# Shaping a minibinder against a bacterial HAD hydrolase

The target was a family IA HAD hydrolase from Bacillota, possibly a single domain of it: MQNYKMVVFDCDGTLVDSAVMISMLYEGYRKMYPNRKPLPYEHFIPCYFQTDQENCVYLQIPPTDRERFEDICFHQHEKGIDNVKPFSGIDELLIELRTRGYALGIATSRSYDAFYELKNQLTREAFDSFSCIGVKDVVAHTKPAPDVLLYIMRQSGLLPEQLLFVGDSMNDALCAKAAGVAFVWAKWGRITEESLPCRYAVETPQELLTIL

The starting design was a 70-residue minibinder: MRKLTEEEKEELFEEAKEYLEEKGLEPTFENFLEFLKDYEEKYGEIDFEAKGFFYQKLHKYLIDYEDKNK

Here is the predicted structure of the unmutated complex.
Amino acid sequence: MQNYKMVVFDCDGTLVDSAVMISMLYEGYRKMYPNRKPLPYEHFIPCYFQTDQENCVYLQIPPTDRERFEDICFHQHEKGIDNVKPFSGIDELLIELRTRGYALGIATSRSYDAFYELKNQLTREAFDSFSCIGVKDVVAHTKPAPDVLLYIMRQSGLLPEQLLFVGDSMNDALCAKAAGVAFVWAKWGRITEESLPCRYAVETPQELLTIL
Amino acid sequence: MRKLTEEEKEELFEEAKEYLEEKGLEPTFENFLEFLKDYEEKYGEIDFEAKGFFYQKLHKYLIDYEDKNK
């Protein structure tokens, strides 16, 4: 019988709708390279799963252009990275989990700087409720390696079977598997039809409450 | 990487608070992370466990600070 004590969340694609970065890349590419052959929106979808360096190679961004390209895509817009919003129902879910007595954790590939931007994207009550924060800065290897979940176990003193990891990507699923932690596929954030190995799959944040 | 004792981890965070107070800097997320960056540049990178401890203390501290100043 499962007795979960902590629910651990990924950030991008799980708590916040980071897929807007795809449209940012699409629009920024058109602005920066108006004389190149136009690329369709679908061309930029793989960038969501790649590093910034991989994206620059993939989009053929010369090294001398990379800083300006990032700036045009993400920082010069009033609605740039600040337009990333939580998925509908996330704040309510987090508060309800705390009311039921679950501890909340974060297992993200974000740096601590990028994680802290979540404070401006969630309500304060929801943001303040995370008690174990696993970011890339506190582990040797990011997901799919188990390091961030192992870190959370060490910080919380909890066993793998007491954690439930909610995520939206193959890296999340593989991280959970490697750590021996039950994985919930948060389908509300999916942008492809790829199925993920998981213990549970839920279509909305509210549906998570039915498995607890 | 430098491994810190539990006592040294506590002392490092207290040093950050004192440094910001002495400089008249607001206790913000950015100012604490800049302190840690400068510390590591001068004395060597601390290990992942010590970084995690510092970030955990910072998170709780900023929550408490904002509550007192509301």
């Amino acid at each position: 019988m499962q007795n979960y004590k902590m629910v651990v969340f990924d950030c991008d694609g799980t708590l916040v709708d980071s897929a807007v970065m795809i449209s940012m890349l699409y629009e920024g590419y058109r602005k920066m390279y108006p004389n190149r052959k136009p690329l369709p929106y679908e061309h930029f979808i793989p960038c969501y799963f790649q590093t910034d360096q991989e994206n620059c190679v993939y989009l053929q961004i010369p090294p001398t252009d990379r800083e300006r390209f990032e700036d045009i895509c993400f920082h010069q817009h009033e609605k740039g990275i600040d337009n990333v919003k939580p998925f509908s129902g996330i704040d309510e879910l987090l508060i309800e989990l705390r009311t039921r007595g679950y501890a909340l954790g974060i297992a993200t590939s974000r740096s601590y700087d990028a994680f802290y931007e979540l404070k401006n994207q969630l309500t304060r009550e929801a943001f303040d409720s995370f008690s174990c924060i696993g970011v890339k800065d506190v582990v040797a290897h990011t997901k799919p390696a188990p390091d961030v979940l192992l870190y959370i176990m060490r910080q919380s003193g909890l066993l793998p079977e007491q954690l439930l990891f909610v995520g939206d990507s193959m890296n999340d699923a593989l991280c959970a598997k490697a750590a021996g932690v039950a994985f919930v596929w948060a389908k509300w954030g999916r942008i492809t039809e790829e199925s993920l190995p998981c213990r549970y799959a839920v279509e909305t944040p509210q549906e998570l409450l039915t498995i607890l | 990487m430098r491994k810190l004792t539990e006592e040294e981890k506590e002392e490092l965070f207290e040093e950050a608070k004192e440094y910001l107070e002495e400089k008249g800097l607001e206790p913000t997320f950015e100012n604490f992370l800049e302190f840690l960056k400068d510390y590591e540049e001068k004395y060597g990178e601390i290990d992942f466990e010590a970084k995690g401890f510092f970030y955990q203390k910072l998170h709780k501290y900023l929550i408490d600070y904002e509550d007192k100043n509301k």

The site spanned a helical surface of the target, with Tyr112, Asp113 and Tyr116 beside the charged Lys119 and Arg124. It continued past Phe127, Asp128 and the strand residue Ile133 to a loop running from Asp137 through Val138 and Val139 to Ala140. The binder laid its third helix across this surface, while Phe29 and Leu33 reached in from its second.

All structures and effects on binding described here were computed, and none was measured. Each mutant was built on the working design, the best so far, and compared with it. Mutations always refer to the binder.

## The third helix and the target's Val138 loop

L58A+K70G reduced predicted binding. Leu58, in the third helix, had only grazed the target's Tyr112, and Lys70, at the binder's tip, had sat near the like-charged Arg124. Neither replacement kept a steady contact. Elsewhere, binder His59 gained a hold on Tyr112, but Leu33, Phe48 and Gln56 each lost an interaction. Trimming Leu58 may have shifted the helix enough to outweigh any relief from charge repulsion.

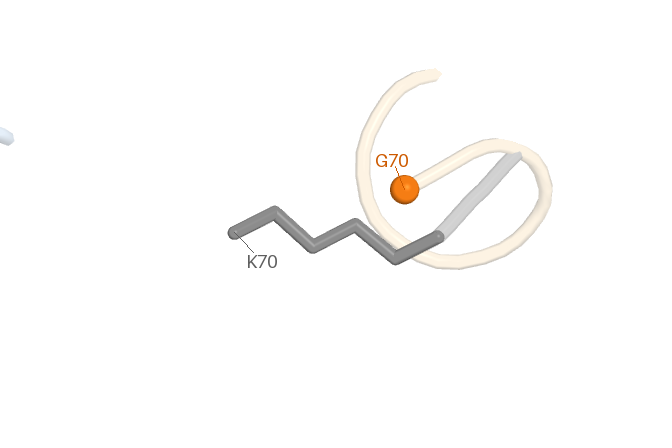
K70G, with the old binder laid onto the new pose and no target residue near enough to draw; close-ups show old side chains in gray, new ones in orange and target residues in blue. These views use one predicted model apiece and draw its polar contacts as dashes; a bond that most other predictions lack is treated as absent in the text.

Predicted binding also fell with F48M+E66D. Near the start of the third helix, Phe48 had covered the target loop from Asp137 to Ala140, and methionine no longer reached Asp137. At the far end, Glu66 had formed salt bridges with the target's Lys119 and Arg124, while the shorter aspartate kept only Lys119. Either loss could have mattered.

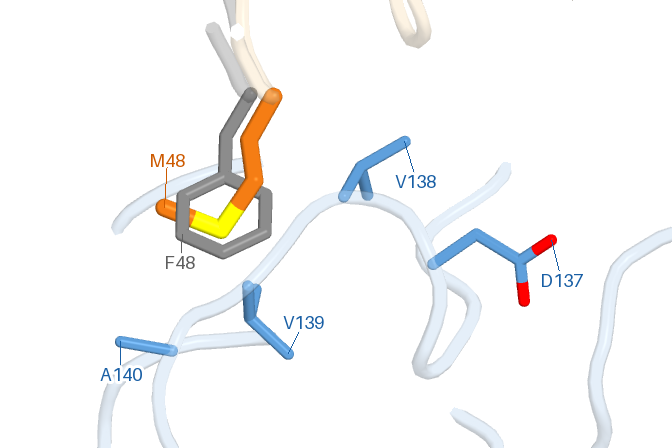
F48M beside target Asp137, Val138, Val139 and Ala140.

E34K+F48H improved predicted binding and became the working design. Position 34, in the second helix, had no steady target contact before or after. His48 gave up Asp137 but still lay against Val138, Val139 and Ala140, and it added a hydrogen bond to the Val139 backbone. A flat ring with polar nitrogens plausibly suited a loop offering both greasy side chains and exposed backbone, though the charge reversal at 34 may also have contributed.

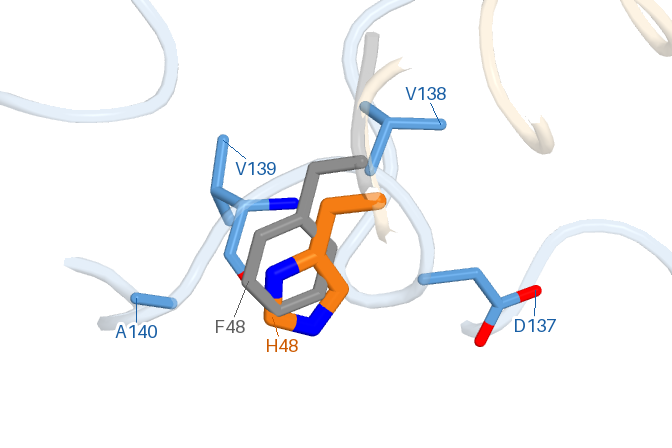
F48H with the target loop from Asp137 to Ala140.

## Around the target's Ser131 and Tyr112

With Q56N+K60F, predicted binding improved, and both mutations were carried forward. Gln56, midway along the third helix, had hydrogen-bonded to the backbone of the target's Ser131, which the shorter asparagine merely brushed. A turn away, Lys60 had made no steady contact, whereas Phe60 settled against Ser131. The added surface may have more than repaid the lost hydrogen bond.

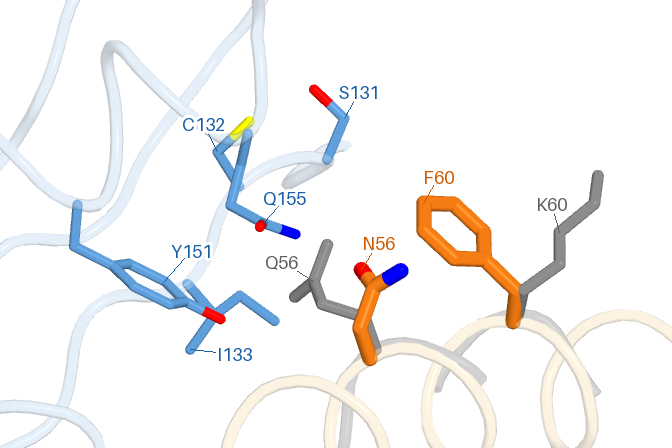
Q56N+K60F near target Ser131, Cys132, Ile133, Tyr151 and Gln155.

Y55N+K70Y sharply reduced predicted binding. The binder's Tyr55 had stretched from the target's Tyr112 to Asp137 and Val138, hydrogen-bonding to Asp137. Asparagine kept the Tyr112 contacts, including a backbone hydrogen bond, but could not reach the loop. Tyr70 removed the like-charge pairing with Arg124 and found no partner. The broken span at 55 seemed the likelier cause.

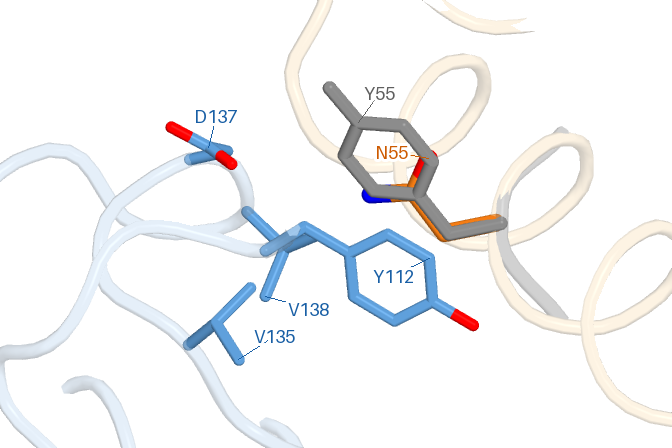
Y55N among target Tyr112, Val135, Asp137 and Val138.

L33K+H48Q likewise brought a large drop in predicted binding. Leu33 had rested on the target's Tyr112 and Asp113, but lysine held neither. Gln48 only skimmed the loop and lacked histidine's bond to Val139. Binder Tyr55 also lost part of its grip, and Glu30 ended up near the target's similarly charged Asp113. Flexible polar side chains apparently fitted these surfaces poorly.

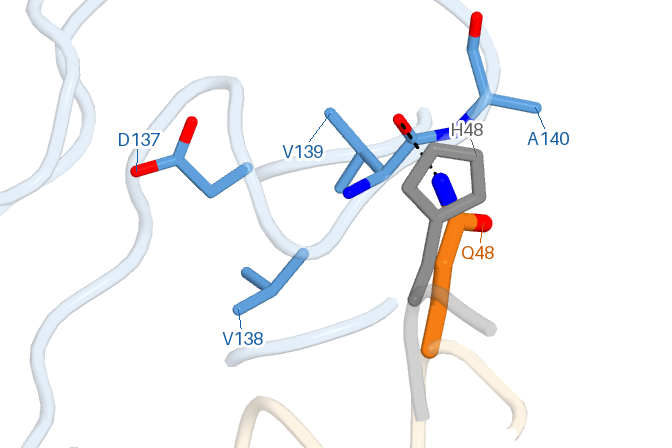
H48Q next to target Asp137, Val138, Val139 and Ala140.

## The target's Lys119 and Arg124

D67E+K70R left predicted binding essentially unchanged, so it was not adopted. Glu67 preserved the salt bridge that Asp67 had made with the target's Arg124. Arg70 leaned against that same arginine but still brought positive charge close to it. Both swaps conserved charge, which probably explained the lack of effect.

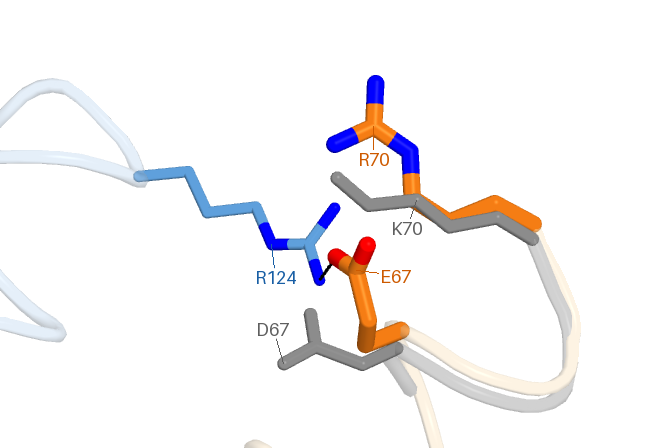
D67E+K70R around target Arg124.

For I63L+E66W, predicted binding was greatly reduced. Ile63 had sat against the target's Asp128, and Glu66 had paired with Lys119 and Arg124. The mutant could not be placed reliably, so its contacts were unknown. Putting a bulky, neutral ring where an acid had met positive charges was a plausible cause, although leucine's different branching could also have hurt.

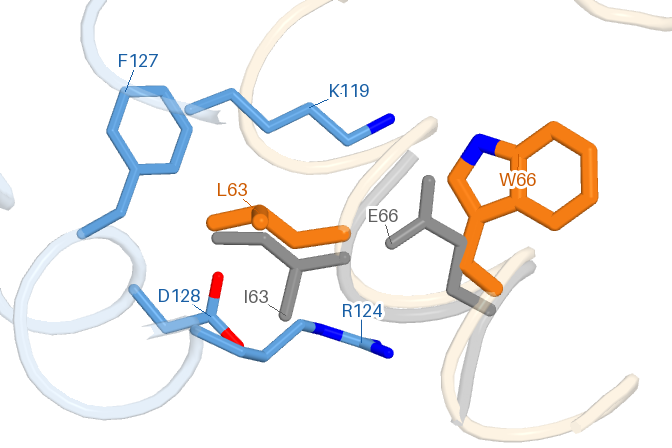
I63L+E66W with target Lys119, Arg124, Phe127 and Asp128.

## The target's tyrosines and the neighboring loop

F29M+Y55R cut predicted binding severely and yielded no trustworthy docked arrangement. Phe29 had covered the target's Tyr112, Asp113 and Tyr116, while Tyr55 had linked Tyr112 to the loop. Trading both rigid rings for flexible chains may have removed too much shape from the interface.

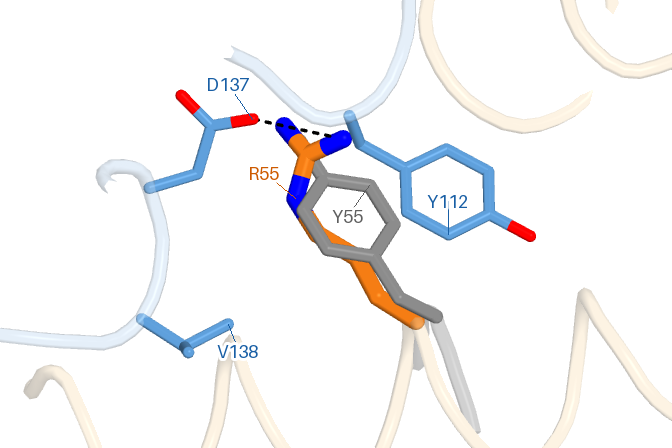
Y55R beside target Tyr112, Asp137 and Val138.

Predicted binding fell steeply with H48P+Y55L. Pro48 touched only the target's Val138, losing Ala140 and the hydrogen-bonded Val139. Leu55 retained side-chain contact with Tyr112 but lost its hydrogen bonds, along with Asp137 and Val138. Together, the mutations left the loop largely uncovered.

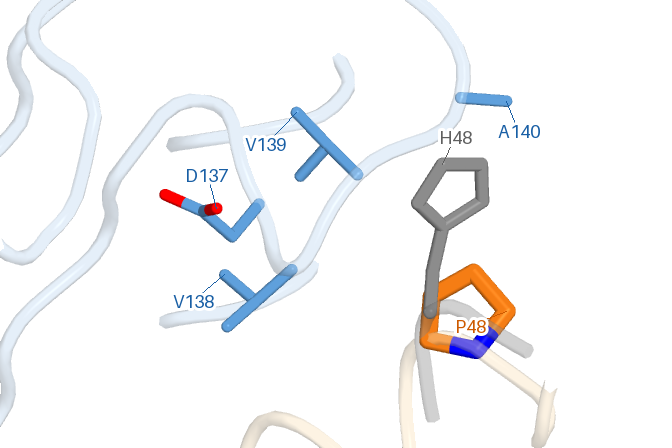
H48P against target Asp137, Val138, Val139 and Ala140.

## The third helix from Leu58 to Glu66

L58T+E66W reduced predicted binding heavily, with no dependable pose to inspect. Threonine replaced a leucine that had lightly touched the target's Tyr112, and tryptophan again removed the acid facing Lys119 and Arg124. The repeat cast suspicion on Trp66, but threonine is a weak helix former and may have shared the blame.

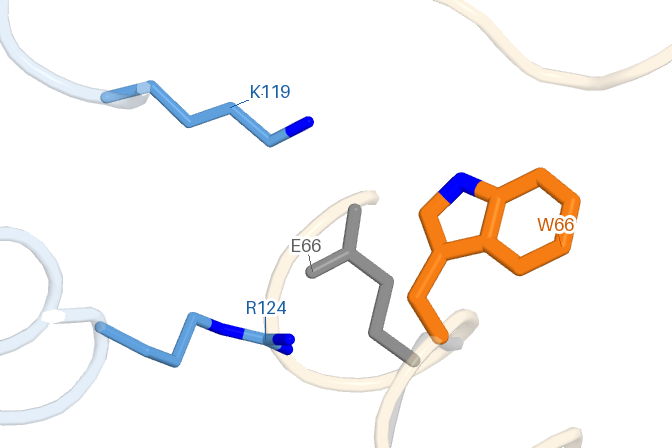
E66W near target Lys119 and Arg124.

F29L+H59Y improved predicted binding and became the working design. Leu29 kept the target's Tyr112 and Tyr116 while releasing Asp113. His59 had contacted the target's Phe127 and Ile133 and hydrogen-bonded to the Phe130 backbone. Tyr59 retained these, added packing with Phe115, Asp128 and Phe130, and also bonded to the backbones of Phe127 and Asp128. A longer ring tipped with a hydroxyl appeared well suited to this hydrophobic pocket edged with backbone, though it was never tested alone.

Other binder residues adjusted too. Glu49 gained a salt bridge with the target's Arg154, Leu62 met Tyr116, and Ile63 gained a backbone hydrogen bond with Arg124, while Phe60 left Ser131.

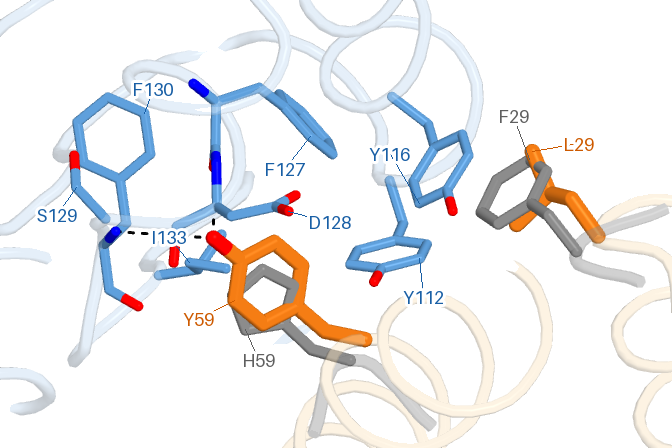
F29L+H59Y with target Tyr112, Tyr116, Phe127, Asp128, Phe130 and Ile133.

G52S+I63Y caused a large reduction in predicted binding, and the complex could not be modelled with confidence. Gly52, early in the third helix, had lain just within reach of the target's Val138 and Tyr151, while Ile63 had engaged Arg124 and Asp128. Both replacements were larger, so crowding was a reasonable guess.

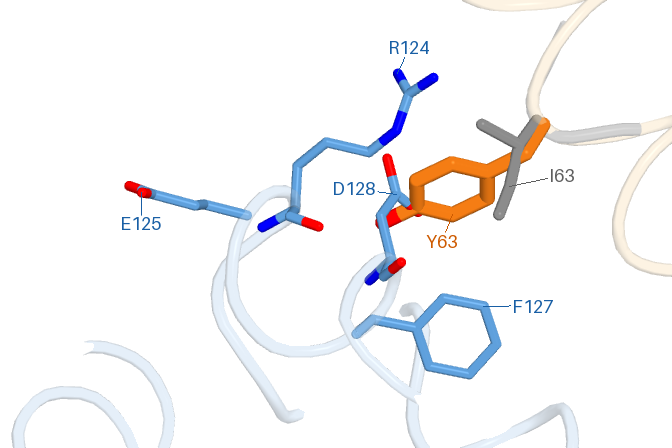
I63Y, laid onto the earlier design's pose, beside target Arg124, Glu125, Phe127 and Asp128.

Under Y55L+L62K, predicted binding was much reduced. This time Leu55 held the target's Tyr112 and Asp137, but it still missed Val138. Lys62 scarcely reached the target's Tyr116, where leucine had packed, and binder Ile63 lost its bond with Arg124. New contacts from binder Glu49, Lys51 and Leu58 did not compensate, perhaps because hydrophobic packing had weakened at separate points along the helix.

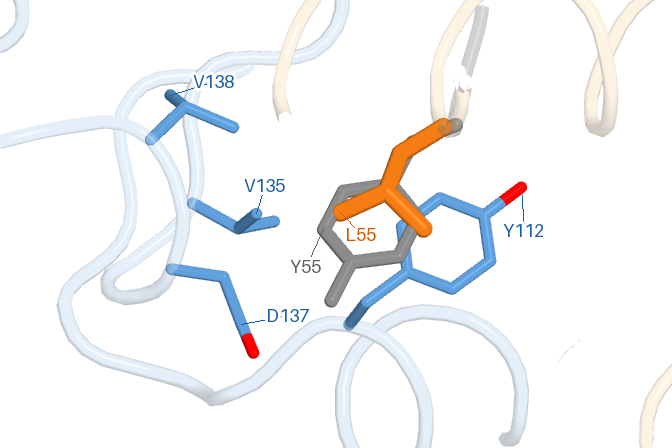
Y55L among target Tyr112, Val135, Asp137 and Val138.

E66D+D67E made no appreciable difference to predicted binding and was not kept. Asp66 retained the target's Lys119 but let go of Arg124. Glu67 only brushed Arg124, losing its salt bridge along with an unfavorable approach to the target's Asp128. The exact pairing with Arg124 therefore seemed negotiable, which hinted that methionine had been the costlier part of F48M+E66D.

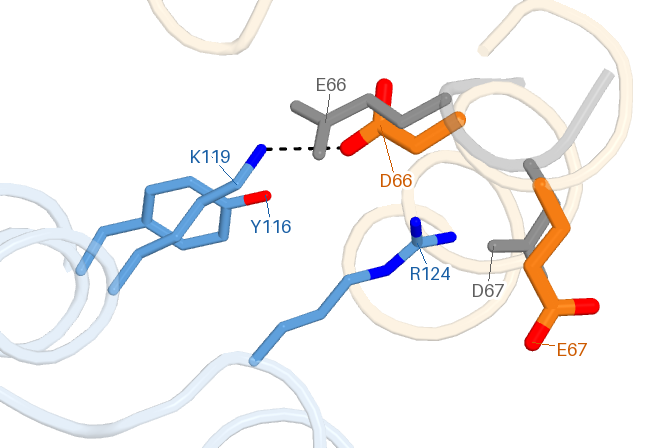
E66D+D67E with target Tyr116, Lys119 and Arg124.

## What the target wants

The best design carried F29L+E34K+F48H+Q56N+H59Y+K60F. It had a confidently modelled interface and far better predicted binding than the start.

Its sequence was: MRKLTEEEKEELFEEAKEYLEEKGLEPTLENFLKFLKDYEEKYGEIDHEAKGFFYNKLYFYLIDYEDKNK

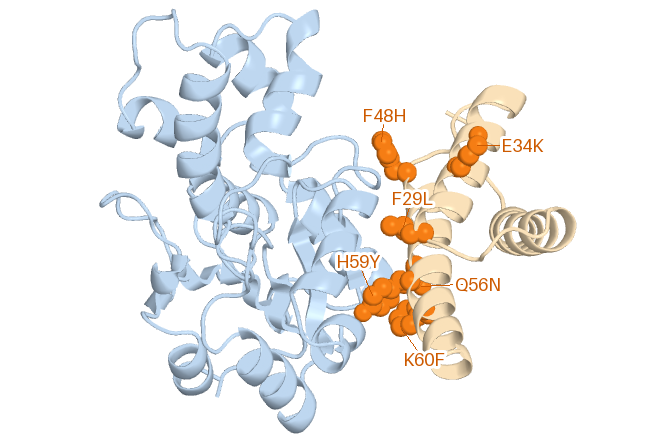
The final complex, with the target in pale blue, the binder in pale orange and side chains that differ from the start as orange spheres.

Because mutations came in pairs, preferences at single positions remained inferences. The predictions favored a row of rings along the binder's third helix: histidine at 48 to cover the target's loop and bond with Val139, tyrosine at 55 to span Tyr112 and Val138, and tyrosine at 59 to fill the pocket by Phe127 and Ile133. Every replacement of Tyr55 lost Val138 or the pose altogether.

Around these, the predictions favored leucines at binder positions 29, 33 and 62 against the target's Tyr112–Tyr116 surface, isoleucine at 63, and acids at 66 and 67 facing Lys119 and Arg124, with some freedom in their length. They weighed against lysine at 33 or 62, methionine, glutamine or proline at 48, smaller residues at 58, and added bulk at 52, 63 or 66.